# Shaping a nanobody against an EthD domain-containing protein

The surface this nanobody covers is mostly helical, with a few strand and loop residues alongside, and it mixes charged side chains with small polar and hydrophobic ones. It belongs to the target, an EthD domain-containing protein from Rhodococcus.

Target sequence: MVKVVALINARADISKKEFSDHWRNVHHDLVWELPGLLRYVQNHALEHTRDWPFDGMAELWFESNKAVSLAFSSPESEPMRADEKNFIGSMNWFLVEEVERRRPNPPFPATRGPR

Starting nanobody: QVQLVESGGALVQPGGSLRLSCAASGFTIKLASMRWYRQAPGKEREWVAAINTAGDRTTYEDSVKGRFTISRDDARNTVYLQMNSLKPEDTAVYYCAAPILTEDLADILSYEFTHWGQGTQVTVSS

A model of the two together, with the target as the first chain:
């Protein structure tokens, strides 16, 4: 299992709202066309008085490095790449392995009485 | 050396048809996803069409869907673009493109892996 993490910033000539709306409502359909994509999550930066270093982070899961290569070299990647020019000003990538941590000692079992 | 040579560009009237060819040398296209791009005067280069290695999956930019058809002939090492119902806005230099033959995933993800041809001019004017 391999995850592509993309750190993205909006184009300078559009608002953060325009960036977020296009990503949510238009671009996501094109991403799902990538062959071998198992899961896709969009992380939208929250509005804040600080300047966040990125406007968003995309997470894309694939079975293997080969699956990533096949997806991004496929003809289905081209509509997605073309659409990135409509809202993304800059993008940086890296590949990650997830290491999930779980609470070692969970709290009380959930209780639901008729009372 | 990898080389892509486009041909078939011409001056045509609106509603006309053209077939572009892209002859590849220095590599075999049967292992590569192939693409057409175009660049109109004063605009950025834009993707037009793509075809997978097997030839059974194709994608098109919205403005050309239903009018343009990409195809491949692996035996002749050639990619084609059939352009029908041509419009003045299709006027551009058309480029054939292939991935750089590399196993480096960073090159693939960065979109910098593509070999380009020299282009062929298509002009649609009455």
């Amino acid at each position: 299992m391999v995850k592509v993490v993309a750190l993205i910033n909006a184009r300078a000539d559009i608002s953060k709202k325009e960036f977020s709306d296009h990503w949510r409502n238009v671009h996501h359909d094109l991403v799902w066309e990538l062959p071998g994509l198992l899961r896709y999550v969009q992380n939208h930066a929250l509005e804040h008085t600080r300047d966040w270093p990125f406007d968003g982070m995309a997470e894309l899961w694939f079975e293997s490095n080969k699956a990533v290569s096949l997806a991004f070299s496929s003809p289905e990647s081209e509509p997605m790449r073309a659409d990135e020019k409509n809202f993304i000003g800059s993008m940086n990538w890296f590949l990650v392995e997830e290491v999930e941590r779980r609470r070692p000692n969970p709290p009380f079992p959930a209780t639901r009485g008729p009372r | 050396q990898v080389q892509l040579v486009e041909s078939g560009g011409a001056l045509v009237q609106p509603g006309g048809s053209l077939r572009l060819s892209c002859a590849a040398s220095g590599f075999t296209i049967k292992l590569a996803s192939m693409r057409w791009y175009r660049q109109a005067p004063g605009k950025e280069r834009e993707w037009v069409a793509a075809i997978n290695t097997a030839g059974d999956r194709t994608t098109y930019e919205d403005s050309v869907k239903g009018r343009f058809t990409i195809s491949r002939d692996d035996a002749r090492n050639t990619v084609y673009l059939q352009m029908n119902s041509l419009k003045p806005e299709d006027t551009a230099v058309y480029y054939c493109a292939a991935p750089i033959l590399t196993e480096d995933l960073a090159d693939i993800l960065s979109y910098e892996f593509t070999h380009w041809g020299q282009g062929t001019q298509v002009t649609v004017s009455s």

All structures and binding effects here come from computation, not measurement. Residues are numbered sequentially along each chain, without an antibody scheme. Every mutation is in the nanobody, and each variant is made from the running best and compared with it.

## CDR1 and CDR2 around target Ser73 to Glu76

What's the verdict on asparagine in place of Ile51 together with lysine in place of Arg57? Ile51 only grazes target Pro75, while Arg57 lies against target Glu76 and forms a salt bridge with it.

Unfavourable, with weaker predicted binding, so the starting design stays. The variant cannot be placed reliably on the target. Lysine keeps the charge but has less reach, and asparagine may disturb the loop's hydrophobic support; either could be responsible.

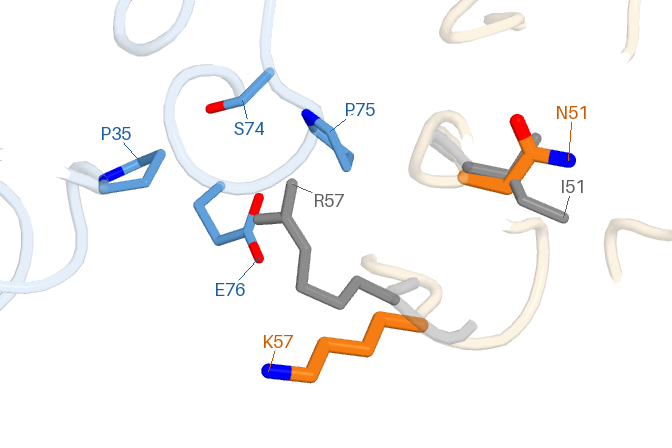
Asparagine in place of Ile51 and lysine in place of Arg57 near target Pro75 and Glu76, with old side chains gray, new ones orange and target residues blue. Each close-up shows one of several predicted models, with close polar atoms joined by dashes; the text follows the consensus of the predictions, so the two can differ.

Is isoleucine in place of Ser33 likely to improve, impair or maintain binding? This CDR1 serine hydrogen-bonds to the backbone of target Ser73.

It is predicted to impair binding and is dropped. No dependable bound structure emerges. Isoleucine has no hydroxyl to make that bond, and its branched bulk probably fits poorly so close to the target's backbone.

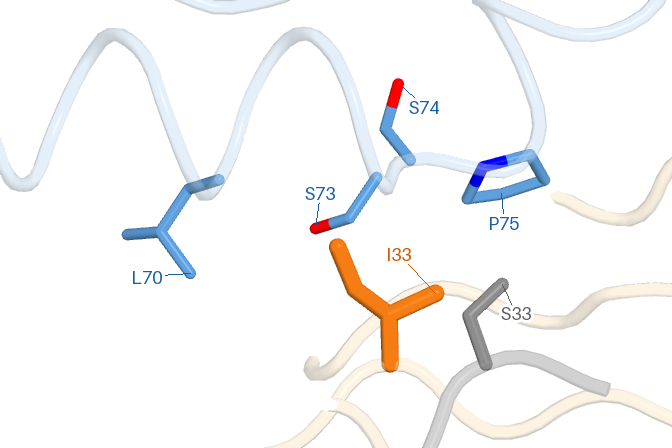
Isoleucine in place of Ser33, with target Leu70, Ser73, Ser74 and Pro75.

## The hydrophobic side of CDR3, and CDR2 at target Pro75

Does phenylalanine in place of Leu105, with leucine in place of Ile108, help or harm binding? Leu105 rests against target Asn65, Val68, Ser69 and Leu95. Ile108 meets target Phe72, and its backbone hydrogen-bonds to target Arg81.

Neither, really, according to the prediction, and the pair is not kept. The old contacts give way to target Ser69, which bonds to the backbone of Phe105 and touches Leu108. The loop seems able to settle in more than one comparable arrangement.

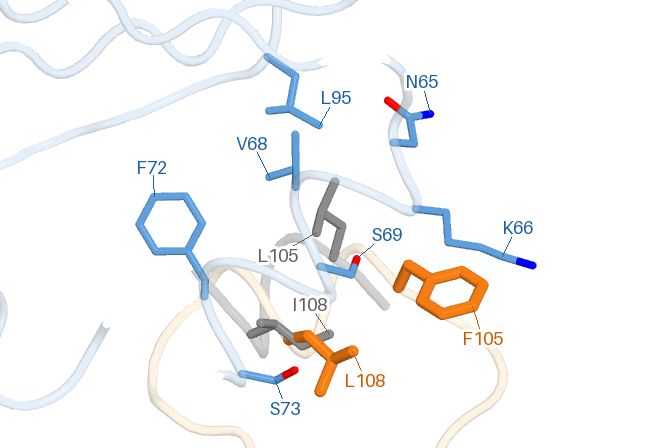
Phenylalanine in place of Leu105 and leucine in place of Ile108, with target Asn65, Ser69, Phe72 and Leu95.

How would you characterise the effect of valine in place of Ile100, a CDR3 residue with no lasting target contact?

Neutral: computed binding is essentially unaltered, and Ile100 stays. Valine makes no lasting contact either. Both side chains are hydrophobic and branch next to the backbone, so the loop probably changes little.

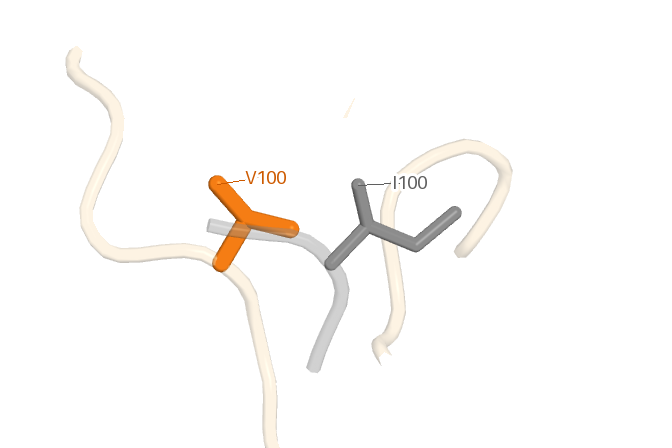
Valine in place of Ile100, with no target residue near enough to draw.

Would threonine in place of Ala50, with valine in place of Ile51, tighten or loosen the grip? Ala50 sits against target Pro75, which Ile51 just brushes.

Loosen it, the prediction says, and both are discarded. The bound arrangement is uncertain. Threonine may crowd the proline ring, or valine may leave CDR2 less well supported, but the pair cannot separate these effects.

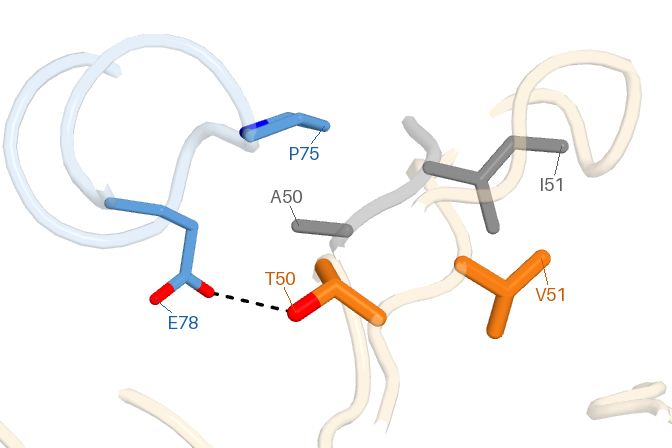
Threonine in place of Ala50 and valine in place of Ile51, with target Pro75 and Glu78.

What's the verdict on glutamine in place of Asn52 plus leucine in place of Ile108? Asn52 leans on target Pro75, while Ile108 touches target Phe72 and bonds through its backbone to target Arg81.

Unfavourable, with weaker modelled binding, so neither is adopted. The new contacts cannot be read with confidence. Since Leu108 was tolerated in an earlier pair, suspicion falls on the longer glutamine beside the proline, though neither mutation is tested alone.

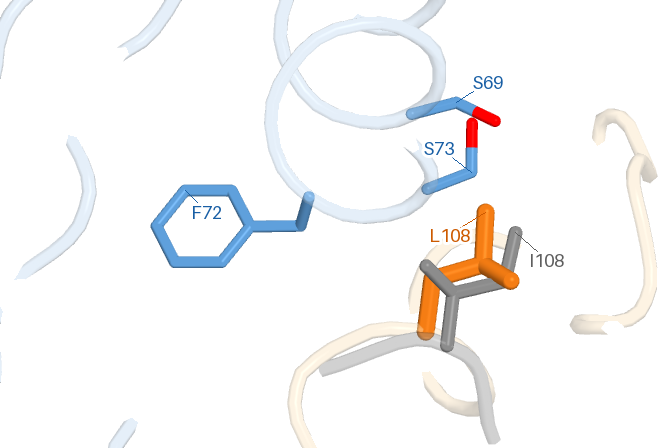
Leucine in place of Ile108, with target Ser69, Phe72 and Ser73.

## The ends of CDR3 and the flanks of CDR2

Would you expect alanine in place of Pro99 to improve, impair or maintain binding? This proline, near the start of CDR3, has no persistent contact with the target.

It is predicted to improve binding greatly, and Ala99 enters the running best. Alanine only skims target Ser73, too little to explain so large a gain. Removing the proline ring frees the backbone and restores its amide hydrogen, which may let CDR3 take a more suitable shape.

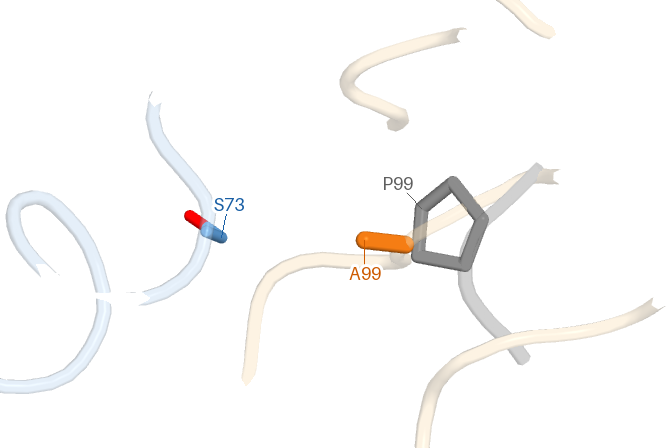
Alanine in place of Pro99, with target Ser73.

Does aspartate in place of Glu103, with arginine in place of Tyr111, help or harm? Glu103 makes glancing contact with target Lys66, and Tyr111 lies against target Arg81.

Neither, really: predicted binding is about level, and the running best stands. Asp103 has no regular partner. Arg111 still lies against target Arg81, bringing two positive charges together, which the design apparently tolerates.

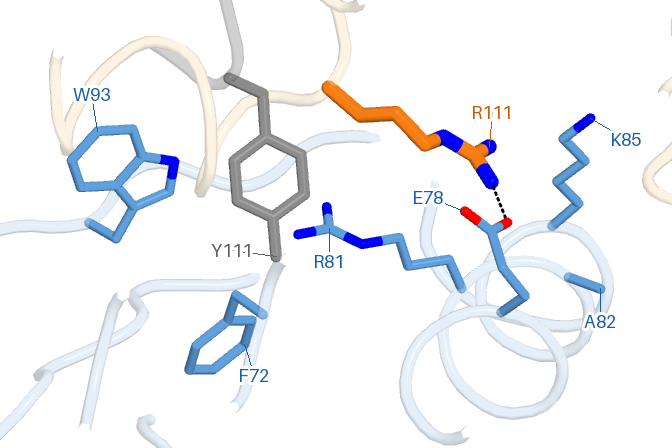
Arginine in place of Tyr111, with target Glu78, Arg81, Lys85 and Trp93.

What is the effect of methionine in place of Ile51, the CDR2 residue that grazes target Pro75?

Strongly unfavourable: computed binding suffers badly, and Ile51 stays. Methionine grazes the same proline, so the contacts do not explain the loss. Isoleucine's particular shape may brace CDR2 from within, which would also fit the setbacks in the pairs containing asparagine or valine here.

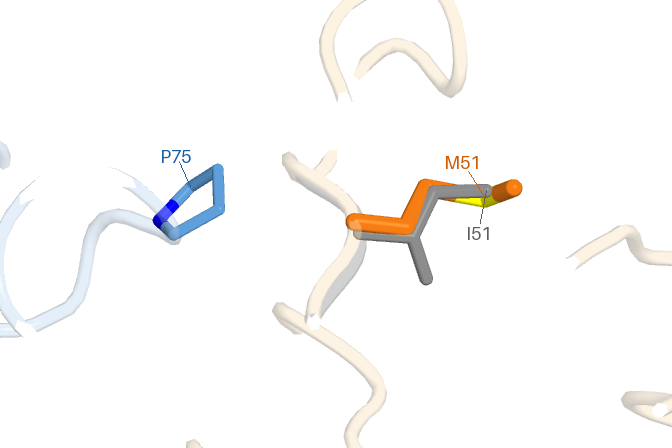
Methionine in place of Ile51, with target Pro75.

Would serine in place of Thr58, with arginine in place of Tyr111, tighten or loosen the grip? Thr58 has no stable target contact, and Tyr111 rests on target Arg81.

Tighten it, by prediction, and both mutations join the running best. Ser58 makes no stable contact, while Arg111 remains against target Arg81 and now forms a salt bridge with target Glu84. That bridge could offset the repulsion between the arginines. Yet Arg111 brought no gain when paired with Asp103, so the credit belongs to this combination.

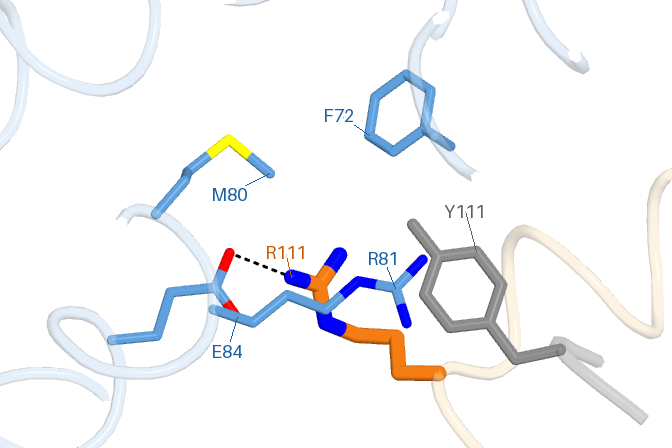
Arginine in place of Tyr111 near target Arg81 and Glu84, with the old binder laid onto the new pose.

## The loops along target Asn65 to Pro79

What's the verdict on glutamate in place of Ile29 and valine in place of Ala32? Neither original CDR1 residue touches the target consistently.

Favourable: predicted binding improves, and both are carried forward. Glu29 has no consistent partner, but Val32 reaches target Leu70 and Ser73. Elsewhere, nanobody Leu101 gains contact with target Ser69, and nanobody Thr59 loses contact with target Glu76. Valine plausibly fills space that alanine left open, although a contribution from Glu29 cannot be excluded.

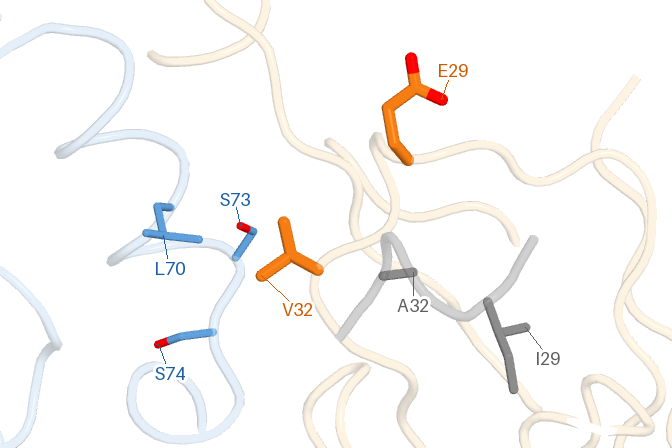
Valine in place of Ala32 and glutamate in place of Ile29, with target Leu70, Ser73 and Ser74 and the old binder laid onto the new pose.

Is tyrosine in place of Ile108 likely to improve, impair or maintain binding? In the running best, Ile108 now lies against target Asn65 and Ser69.

It is expected to impair binding, so isoleucine remains. Tyr108 meets target Phe72 and Ser73, and its backbone bonds to target Arg81. Nanobody Leu105 gains target Ser69, and nanobody Leu109 trades target Phe94 for Phe72. Meanwhile nanobody Glu103 and Arg111 lose target Lys66 and Trp93, respectively. The large ring appears to rearrange CDR3 at a net cost.

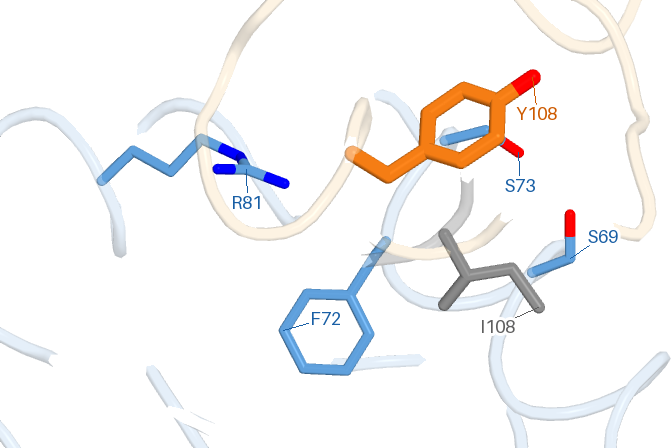
Tyrosine in place of Ile108 near target Ser69, Phe72, Ser73 and Arg81, with the old binder laid onto the new pose.

Does arginine in place of Ala99 help or harm? The alanine by now sits against target Ser73.

It harms predicted binding and is not retained. Arg99 keeps that contact, but nanobody Glu103, Ile108 and Arg111 part from target Lys66, Asn65 and Trp93, respectively. Taken with the proline result, this suggests the position suits a small residue that leaves the backbone unconstrained.

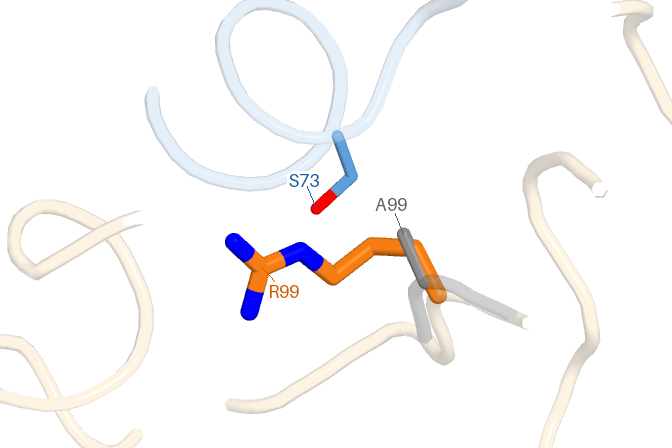
Arginine in place of Ala99, with target Ser73.

How would you characterise aspartate in place of Thr59 combined with tryptophan in place of Glu103? Thr59 hydrogen-bonds to the backbone of target Pro75 and nestles against that residue and target Pro79. Glu103 touches target Lys66.

Very unfavourable: modelled binding falls sharply, and the pair is rejected. No trustworthy placement is found. Aspartate would put a charge against two proline rings and remove a hydrogen-bond donor, a plausible penalty, but the bulky tryptophan may share the blame.

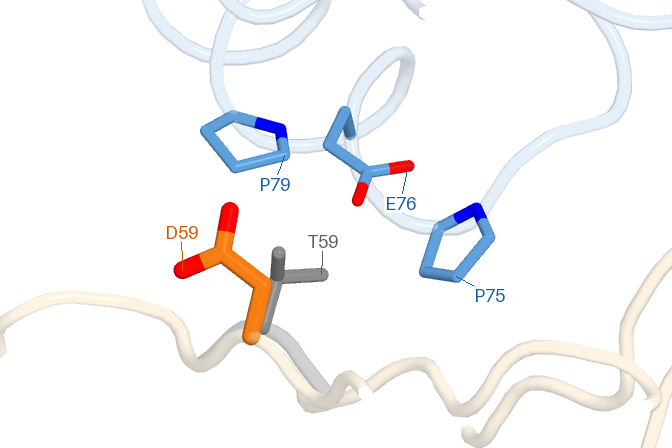
Aspartate in place of Thr59 near target Pro75, Glu76 and Pro79, with the variant laid onto the earlier design's pose.

Would serine in place of Thr102, with tryptophan in place of Glu103, tighten or loosen the grip? The backbone of Thr102 hydrogen-bonds to target Ser69, and Glu103 lies along target Lys66.

Loosen it, in the computed comparison, so the running best is unchanged. Both contacts survive, but nanobody Leu101, Ile108 and Leu109 lose target Lys66, Asn65 and Phe94, respectively. Both variants with Trp103 fare worse, suggesting that a large neutral ring suits this spot beside a lysine poorly, though it is never tested alone.

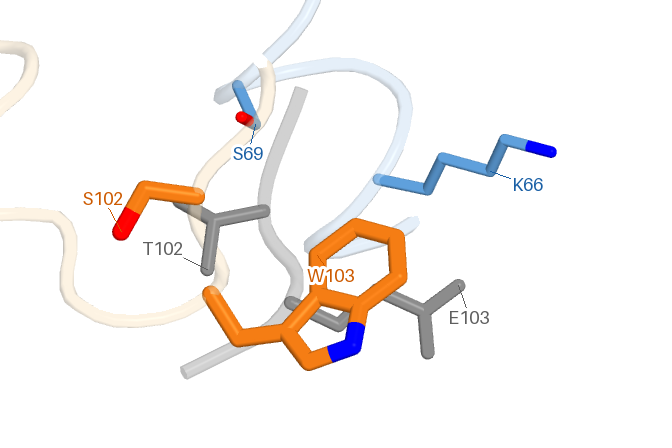
Tryptophan in place of Glu103 and serine in place of Thr102, with target Lys66 and Ser69.

## The charged patch at target Glu78, Arg81 and Glu84

What's the verdict on aspartate in place of Arg111? The arginine touches target Trp93 and the like-charged target Arg81, and forms a salt bridge with target Glu84.

Neutral. Predicted binding is about the same, and Arg111 stays. Asp111 forms a salt bridge with target Arg81 instead. Because the target offers both charges here, one ionic partner can probably stand in for the other.

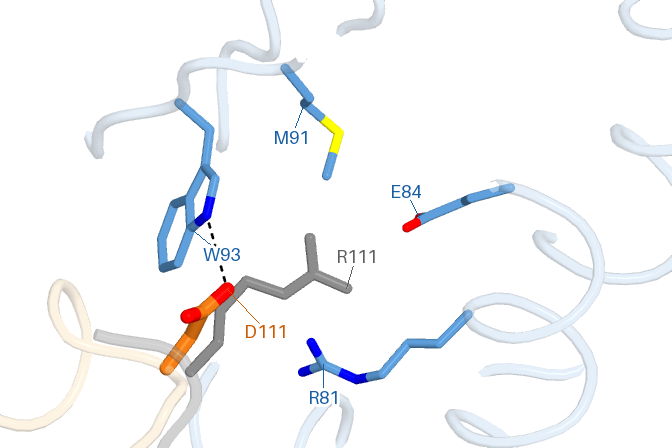
Aspartate in place of Arg111, with target Arg81, Glu84, Met91 and Trp93.

Should lysine in place of Arg35, with glycine in place of Arg111, improve, impair or maintain binding? Arg35 hydrogen-bonds to the backbone of target Ser73 and Ser74, lies against target Glu78 in a salt bridge, and sits near target Arg81. Arg111 engages target Arg81, Glu84 and Trp93.

The pair is predicted to roughly maintain binding and is not taken up. Lys35 keeps the contact and bridge with target Glu78 but loses the backbone bonds, and Gly111 scarcely reaches target Arg81. Nanobody Leu105 gains target Asn65, Val68 and Ser69, while nanobody Glu103, Ile108 and Leu109 lose target Lys66, Asn65 and Phe94, respectively. The new packing and reduced crowding of positive charge may balance the losses.

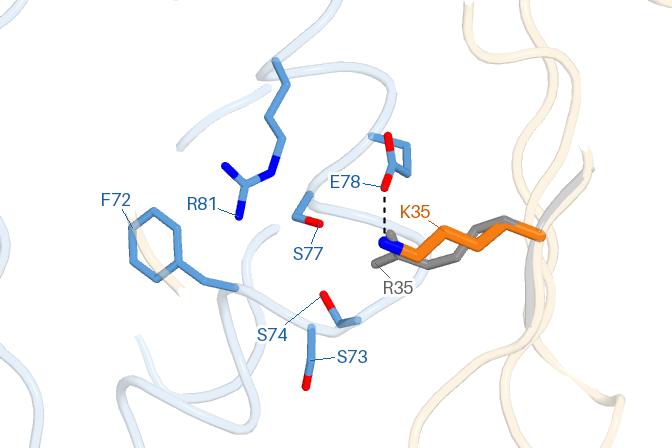
Lysine in place of Arg35, with target Ser73, Ser74, Glu78 and Arg81.

## The whole interface

The overall best design has glutamate in place of Ile29, valine in place of Ala32, serine in place of Thr58, alanine in place of Pro99 and arginine in place of Tyr111. It is predicted to bind far better than the start, and its interface is modelled with confidence.

Final nanobody: QVQLVESGGALVQPGGSLRLSCAASGFTEKLVSMRWYRQAPGKEREWVAAINTAGDRSTYEDSVKGRFTISRDDARNTVYLQMNSLKPEDTAVYYCAAAILTEDLADILSREFTHWGQGTQVTVSS

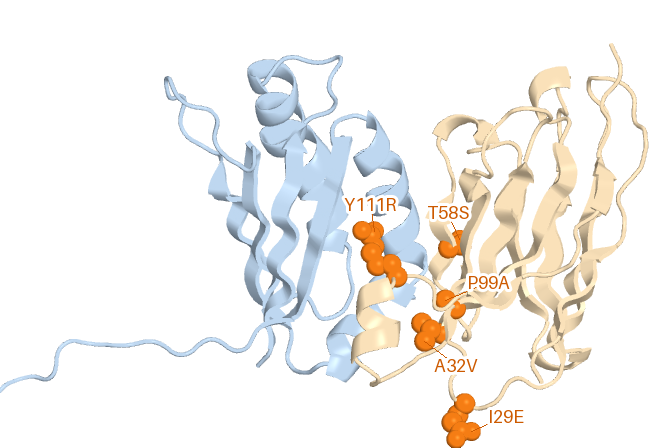
The whole final complex, with the target pale blue, the binder pale orange and side chains that differ from the start as orange spheres.

Around target Ser73, the predictions favour compact nanobody side chains: a hydrogen-bonding serine at 33, valine at 32 (introduced together with Glu29), and alanine at 99, the clearest single gain. Around target Pro75, they favour keeping nanobody Ala50, Asn52 and Thr59, with Ile51 as their likely support, although only the isoleucine is tested alone.

In the favoured design, positive side chains at nanobody positions 35 and 57 pair with target Glu78 and Glu76, and framework Tyr37 and Trp47 also meet target Glu78. The aliphatic CDR3 residues Leu101, Leu105, Ile108 and Leu109 cover the target's helix around Ser69 and its strand from Trp93 to Leu95. Nanobody position 111 is permissive and accepts either charge.

The predictions argue against proline or arginine at nanobody position 99, isoleucine at 33, methionine at 51 and tyrosine at 108. On the weaker evidence of paired mutations, they also discourage larger residues at 50 and 52, aspartate at 59 and tryptophan at 103.